User: My target is the large ribosomal subunit protein bL17 from Mycoplasmopsis pulmonis, or possibly one domain of it.

Target sequence: MANPTQLYRRNSTWRKNVLRSLSTEIIVNGKITTTLTRAKELRKVVDKLITKGKKNTLASRRLAAASMRKIKTKDGTDALKYLFDTLAPKYKNRNGGYTRIIKLPPRQGDNTKMAIIELV

My starting 64-residue minibinder: SSYELFLILYEQAKYVTSEEYRKLGNRKGLEKFRDFLKKVKEDYPEIAESIQIFIEQVEEILSQ

Modelled complex:
Amino acid sequence: MANPTQLYRRNSTWRKNVLRSLSTEIIVNGKITTTLTRAKELRKVVDKLITKGKKNTLASRRLAAASMRKIKTKDGTDALKYLFDTLAPKYKNRNGGYTRIIKLPPRQGDNTKMAIIELV
Amino acid sequence: SSYELFLILYEQAKYVTSEEYRKLGNRKGLEKFRDFLKKVKEDYPEIAESIQIFIEQVEEILSQ
């Protein structure tokens, strides 16, 4: 049986894994739909990833790799390579604010606050 | 439903603010879409905040 500390640690690990997966998806596909709370968390993660891509050092690439899933773009490019070679250069003249959160209206019978988080 | 209308407007806003659409030079089309978005904002208070985001995206392009 799990005690409160074990449940807290498992929930935190699960949350970090979800954030890693979803942030990589945003990098690769440009947007996702998720809860508003999750979108606010993801904004921080994605902004840091893009900042690392703009810095474009071996150290920043290694840190970004540790924070991402190993998935590919539709064209077959690794997500990390795409971040550093294609996506981050688009933001060379912008300092932060690489994402936009758009609140969705409720679906019929659904009280969950949903949002789209997308790259600017 | 307002949910389905919202998704349609989101996709349309992405299209009319795209580089493809800007190359068409259809300023009148962009102004008509902005005016339609303003009417939707008035008619659907539950999505007004998010529709305002689309209006601002369109107006940024029109200001150029």

Where does it sit?

Model: Its first and fourth helices face target strands carrying Lys31, Arg100 to Lys103, Ile116 and Glu118, and loops carrying Arg94 and Leu104 to Arg107. All structures and outcomes here are computed predictions rather than measurements.

User: Is the binder variant Leu7Gln + Glu49Gln + Phe54Glu worth synthesizing for tighter binding?

Model: No, it is predicted to bind worse. It has no reliable placement, so its new contacts are unknown. In the parent sequence, Leu7 grazes target Leu104, Glu49 forms a salt bridge with target Lys103, and Phe54 packs against target Ile102. Removing that charge pair or putting a carboxylate beside a hydrophobic residue could each hurt.

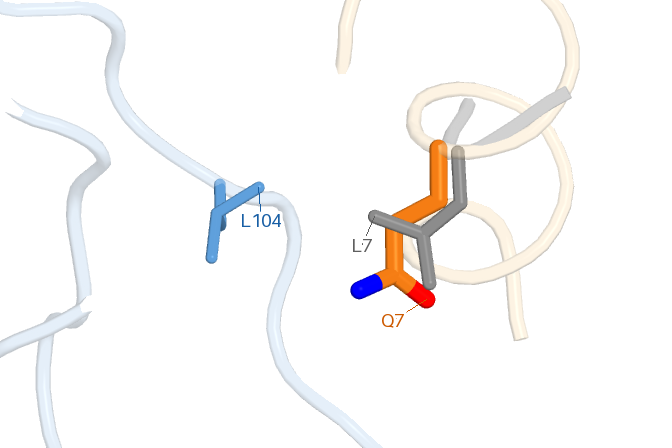
Leu7Gln near target Leu104, overlaid on the parent's pose, with the old side chain gray, the new one orange and target residues blue. Each close-up shows one of several predicted models, with close polar atoms joined by dashes; the text counts only contacts that most of the models share.

User: Characterise the effect of Tyr3Leu + Ser50Pro + Gln57Ile.

Model: Unfavourable: predicted binding suffers, and the docking becomes uncertain. The parent's Tyr3 lies against target Pro105 and Arg107, Ser50 hydrogen-bonds to the backbone of target Lys103, and Gln57 brushes target Arg100 and Glu118. Proline lacks serine's hydroxyl and may distort helix 4, though the mutations cannot be judged separately.

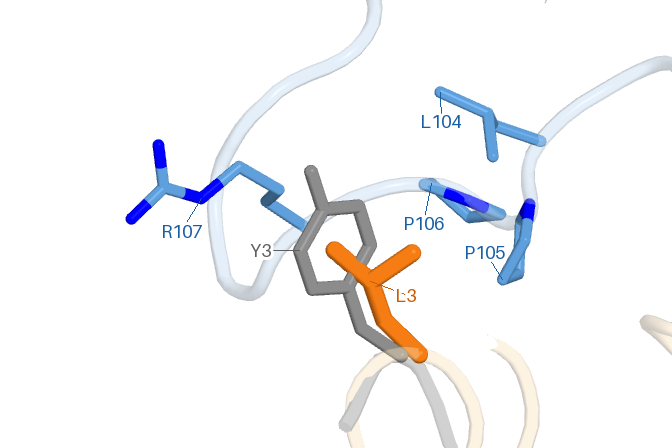
Tyr3Leu overlaid on the parent's pose, beside target Leu104 to Arg107.

User: Does Ser2Asp + Tyr10Ile + Ser18Val weaken or strengthen binding?

Model: It weakens predicted binding, leaving no dependable pose. Binder Ser2 only skims target Pro105, and Ser18 makes no lasting contact. Tyr10, however, packs against target Lys31, Ile102, Ile116 and Glu118 and hydrogen-bonds to Glu118. Isoleucine has neither its reach nor its hydroxyl, making it the likeliest cause.

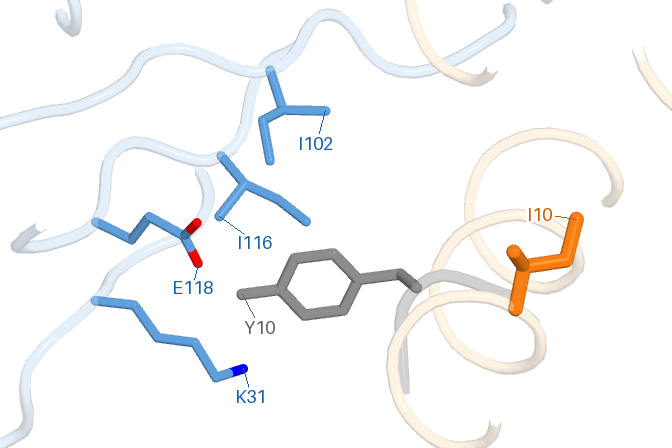
Tyr10Ile overlaid on the parent's pose, among target Lys31, Ile102, Ile116 and Glu118.

User: Is Tyr10Met + Ser50Asp worth making?

Model: No, the model expects poorer binding and cannot place it convincingly. Methionine cannot reproduce Tyr10's hydrogen bond to target Glu118. Aspartate, normally unable to donate a hydrogen bond, may be a poor substitute for Ser50 beside the backbone of target Lys103.

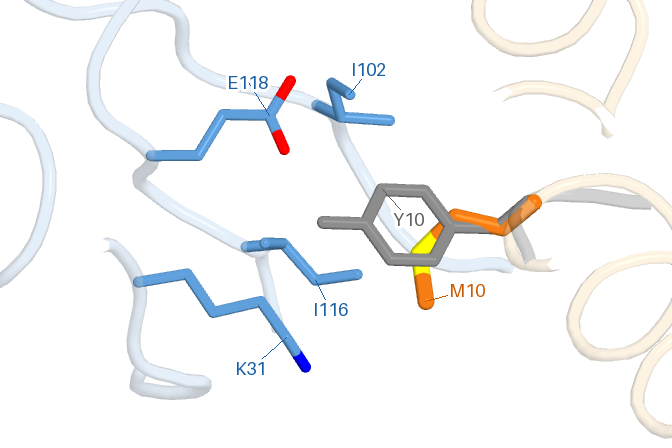
Tyr10Met overlaid on the parent's pose, with target Lys31, Ile102, Ile116 and Glu118.

User: How would you characterise Tyr10Phe + Ile47Leu?

Model: Unfavourable, with weaker computed binding and an unresolved pose. Phenylalanine keeps the ring but drops the hydroxyl that bonds to target Glu118, suggesting that this bond matters. But leucine also reshapes the binder loop residue resting on target Pro105, so the hydroxyl is not tested alone.

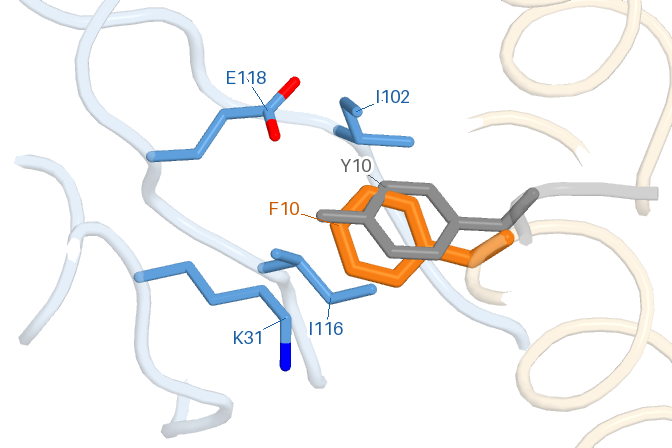
Tyr10Phe beside target Lys31, Ile102, Ile116 and Glu118.

User: Does Leu7Tyr + Phe54Met strengthen or weaken binding?

Model: The prediction is that it weakens, with no trustworthy docking. Tyrosine may be too bulky where Leu7 grazes target Leu104, or flexible methionine may cover target Ile102 less well than Phe54 does. The parent sequence remains the starting design.

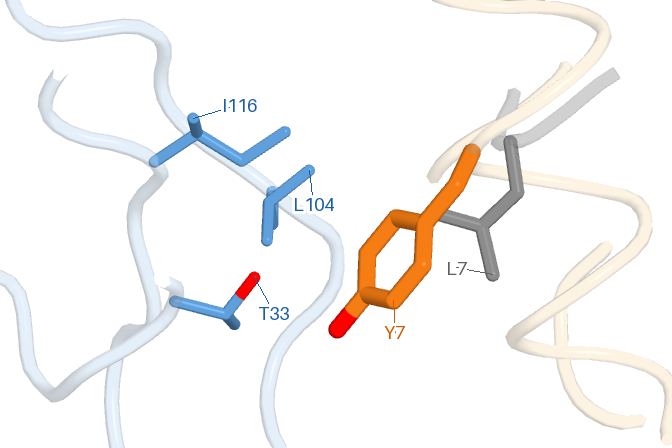
Leu7Tyr near target Thr33, Leu104 and Ile116.

User: Would Ser2Ile + Lys32Glu + Gln57Met be worth synthesizing?

Model: Yes, likely worth it: predicted binding improves, and this becomes the parent sequence. Met57 packs against target Arg100, which glutamine only brushed, plausibly because methionine suits arginine's long hydrocarbon stem. Binder Ile2 still just skims target Pro105, and binder Glu32 stays off the interface. Elsewhere, binder Lys14 adds packing to its salt bridge with target Glu118, while Tyr10 stops packing on target Lys31. Met57 is the most visible change, but the credit belongs to the set.

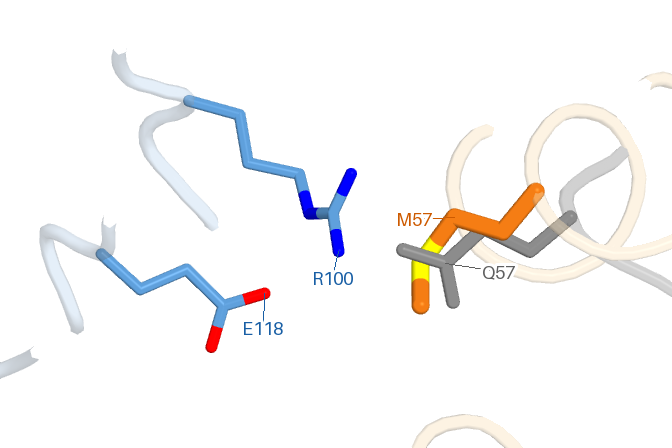
Gln57Met beside target Arg100 and Glu118.

User: Characterise the effect of Glu11Gln + Gln12Lys + Glu46Gln.

Model: Favourable: modelled binding improves, and all three carry forward. Binder position 11 gives up a salt bridge with target Lys31, position 12 has no stable contact either way, and Gln46 begins to graze target Pro106. These contacts do not explain the gain, though the salt bridge appears dispensable.

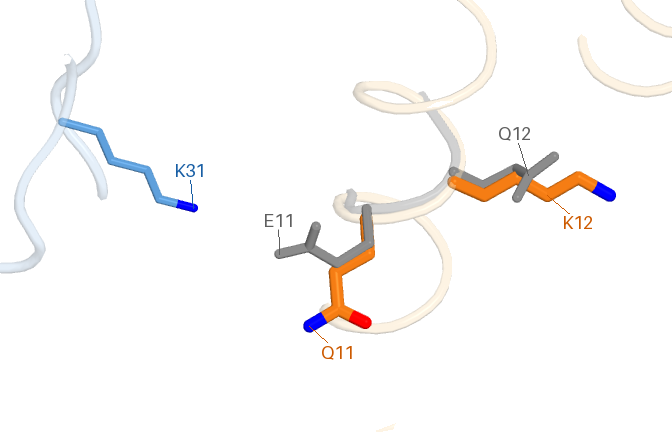
Glu11Gln + Gln12Lys, with target Lys31.

User: Does Phe6Arg + Lys14Arg + Ile47Leu weaken or strengthen binding?

Model: It greatly weakens predicted binding, and no credible pose emerges. The parent's Phe6 covers target Ile102, Leu104 and Pro105, a hydrophobic patch that probably resists a charged side chain. Arg14 keeps a positive charge but may fit poorly between target Glu118 and the like-charged Arg100. Leu47, replacing a contact with target Pro105, again appears in a weaker variant.

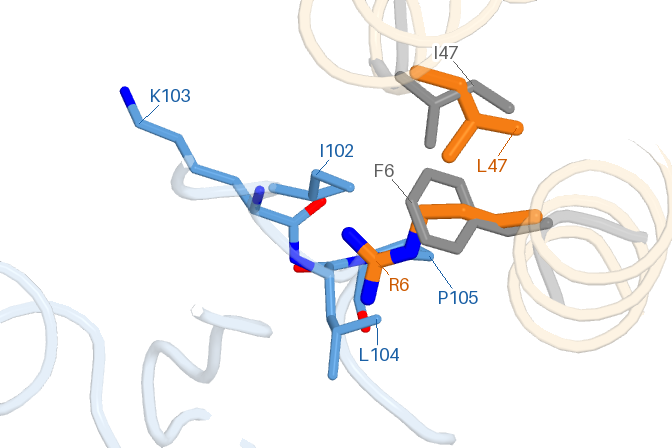
Phe6Arg + Ile47Leu overlaid on the parent's pose, beside target Ile102 to Pro105.

User: Is Phe6Trp + Ile53Val + Phe54Ile worth making?

Model: No, it is expected to bind far worse, and its placement is doubtful. All three original side chains pack against target Ile102. Enlarging one and shrinking the others probably spoils their fit, even though all remain hydrophobic.

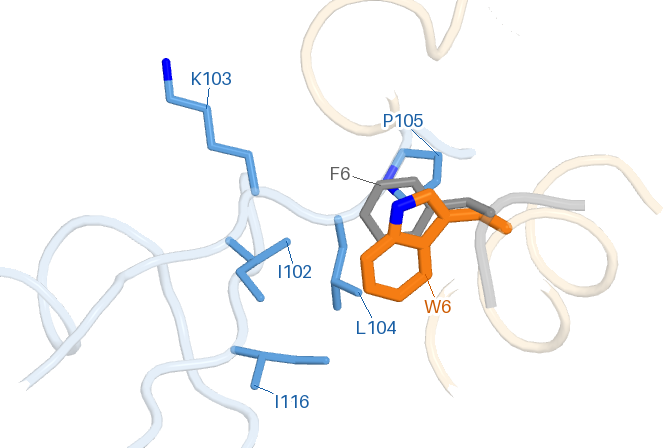
Phe6Trp beside target Ile102 to Pro105 and Ile116.

User: What effect does Phe6His + Glu49Asp have?

Model: A strongly unfavourable one: computed binding falls sharply, with no settled pose. Histidine is more polar than phenylalanine, likely a poor match for target Ile102, Leu104 and Pro105. Aspartate keeps Glu49's charge but may be too short to pair with target Lys103.

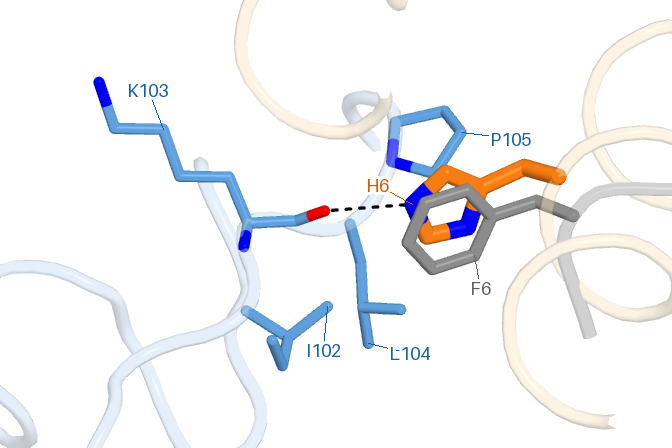
Phe6His beside target Ile102 to Pro105.

User: Does Leu7Met + Ala13Val strengthen or weaken binding?

Model: It strengthens predicted binding and becomes the parent sequence. Met7 keeps a light touch on target Leu104 and also reaches target Ile116. A slender, flexible chain may suit this hydrophobic edge better than the glutamine or tyrosine tried earlier. Binder Val13, like the alanine, makes no lasting target contact, and binder Ile53 stops packing on target Ile102. Either mutation could supply the gain.

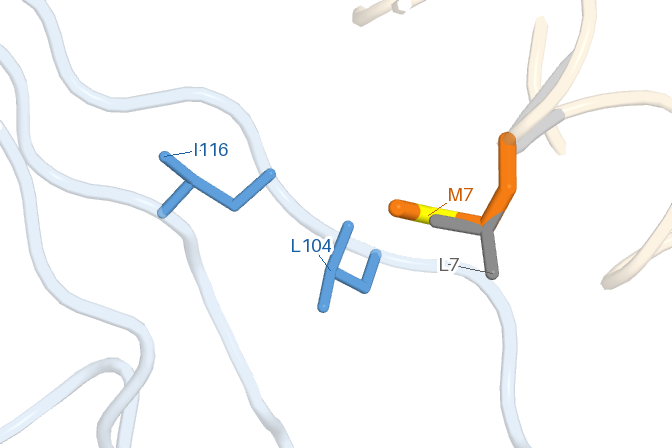
Leu7Met beside target Leu104 and Ile116.

User: Is Tyr3Arg + Glu60Asp worth synthesizing?

Model: No, the prediction is weaker binding. Arg3 still packs against target Arg107 but trades tyrosine's packing on target Pro105 for a hydrogen bond to its backbone. Binder Asp60 loses glutamate's faint contact with target Arg94. The new bond may not repay the lost ring packing, especially with two positive charges now adjacent.

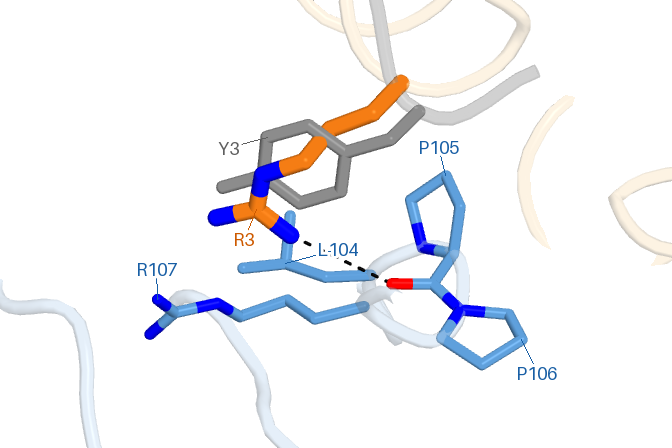
Tyr3Arg beside target Leu104 to Arg107.

User: Characterise the effect of Glu4Asp + Ile8Arg.

Model: Favourable: predicted binding improves, and both join the parent sequence. Neither helix 1 position holds a contact with the target before or after, so the contacts offer no explanation.

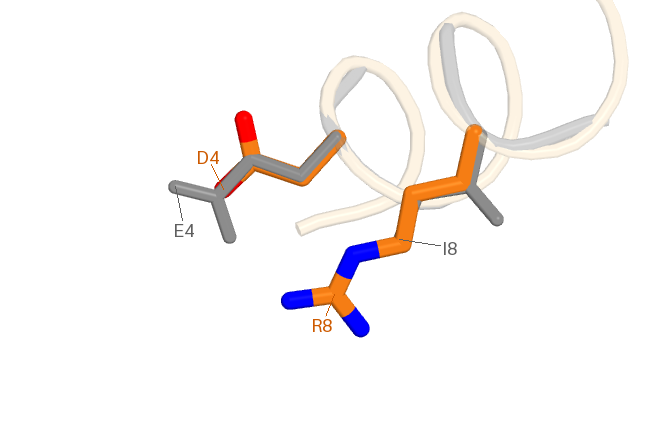
Glu4Asp + Ile8Arg, with no target residue close enough to draw.

User: Does Leu24Lys + Asn26Asp + Ser63Ala weaken or strengthen binding?

Model: Neither; modelled binding is about steady, and the parent sequence stays. These binder positions, in helix 2, a loop and helix 4, have no consistent target contact with either set of side chains.

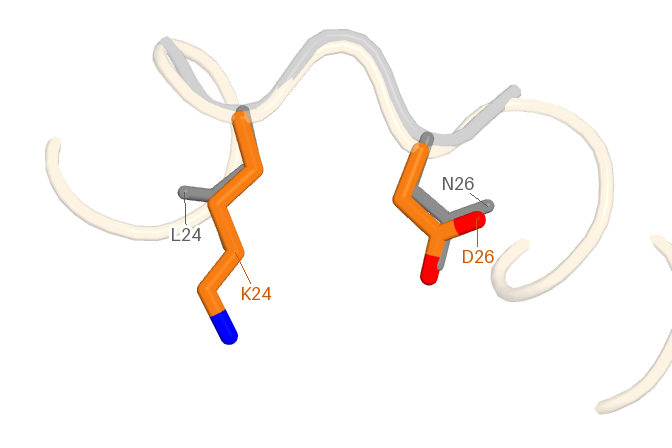
Leu24Lys + Asn26Asp, with no target residue close enough to draw.

User: Is Asn26Asp + Gln46Glu worth making?

Model: Probably not; predicted binding looks essentially unchanged, so neither is kept. Binder position 26 remains off the interface. Restoring glutamate at 46 removes light contacts with target Pro105 and Pro106, which suggests they contribute little.

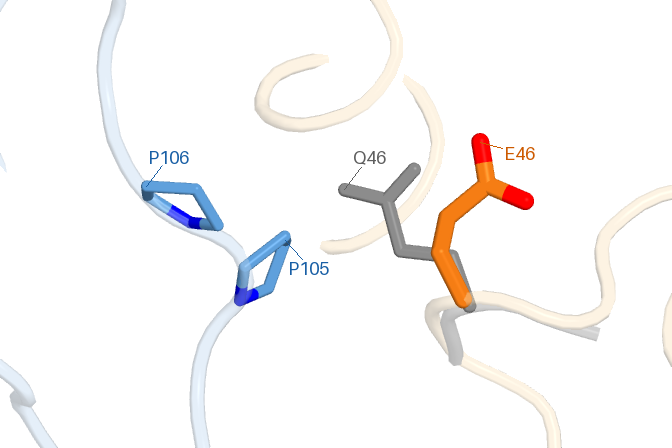
Gln46Glu near target Pro105 and Pro106.

User: Which design is best overall?

Model: The parent sequence from round 14, which is predicted to bind far better than the start and has a confidently modelled interface. It carries Ser2Ile + Glu4Asp + Leu7Met + Ile8Arg + Glu11Gln + Gln12Lys + Ala13Val + Lys32Glu + Glu46Gln + Gln57Met.

Final sequence: SIYDLFMRLYQKVKYVTSEEYRKLGNRKGLEEFRDFLKKVKEDYPQIAESIQIFIEMVEEILSQ

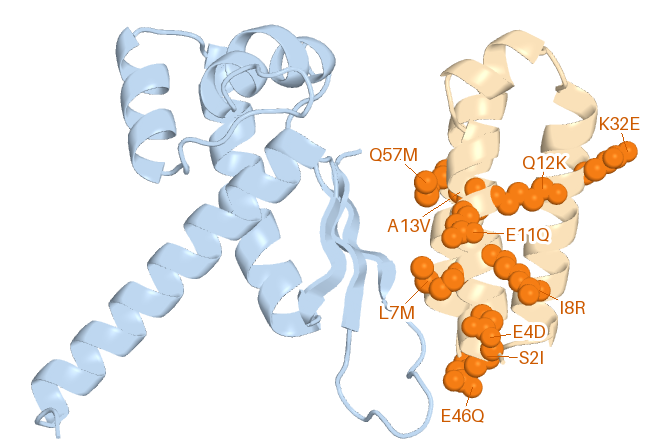
The final complex, with the target pale blue, the binder pale orange and side chains that differ from the start as orange spheres.

User: What does this target want from a binder?

Model: The predictions favor keeping the binder's aromatic side chains: Tyr3 on target Pro105 and Arg107, Phe6 on target Ile102, Leu104 and Pro105, Phe54 on target Ile102, and Tyr10 on target Ile102 and Ile116 with its hydroxyl bonded to Glu118.

Around these, they favor binder Lys14 paired with target Glu118, Glu49 paired with target Lys103, and a small hydrogen-bonding Ser50 at that lysine's backbone. Hydrophobic side chains complete the interface, with binder Ile47 on target Pro105, Ile53 and Met57 on target Arg100, and a flexible Met7 at the edge.

The predictions argue against polar or resized replacements around target Ile102, removing Tyr10's hydroxyl, and proline or aspartate at binder position 50. Because every round combines mutations, these preferences are inferences. The predicted gains all come in variants that change the rim or non-contacting positions and leave the aromatic side chains intact.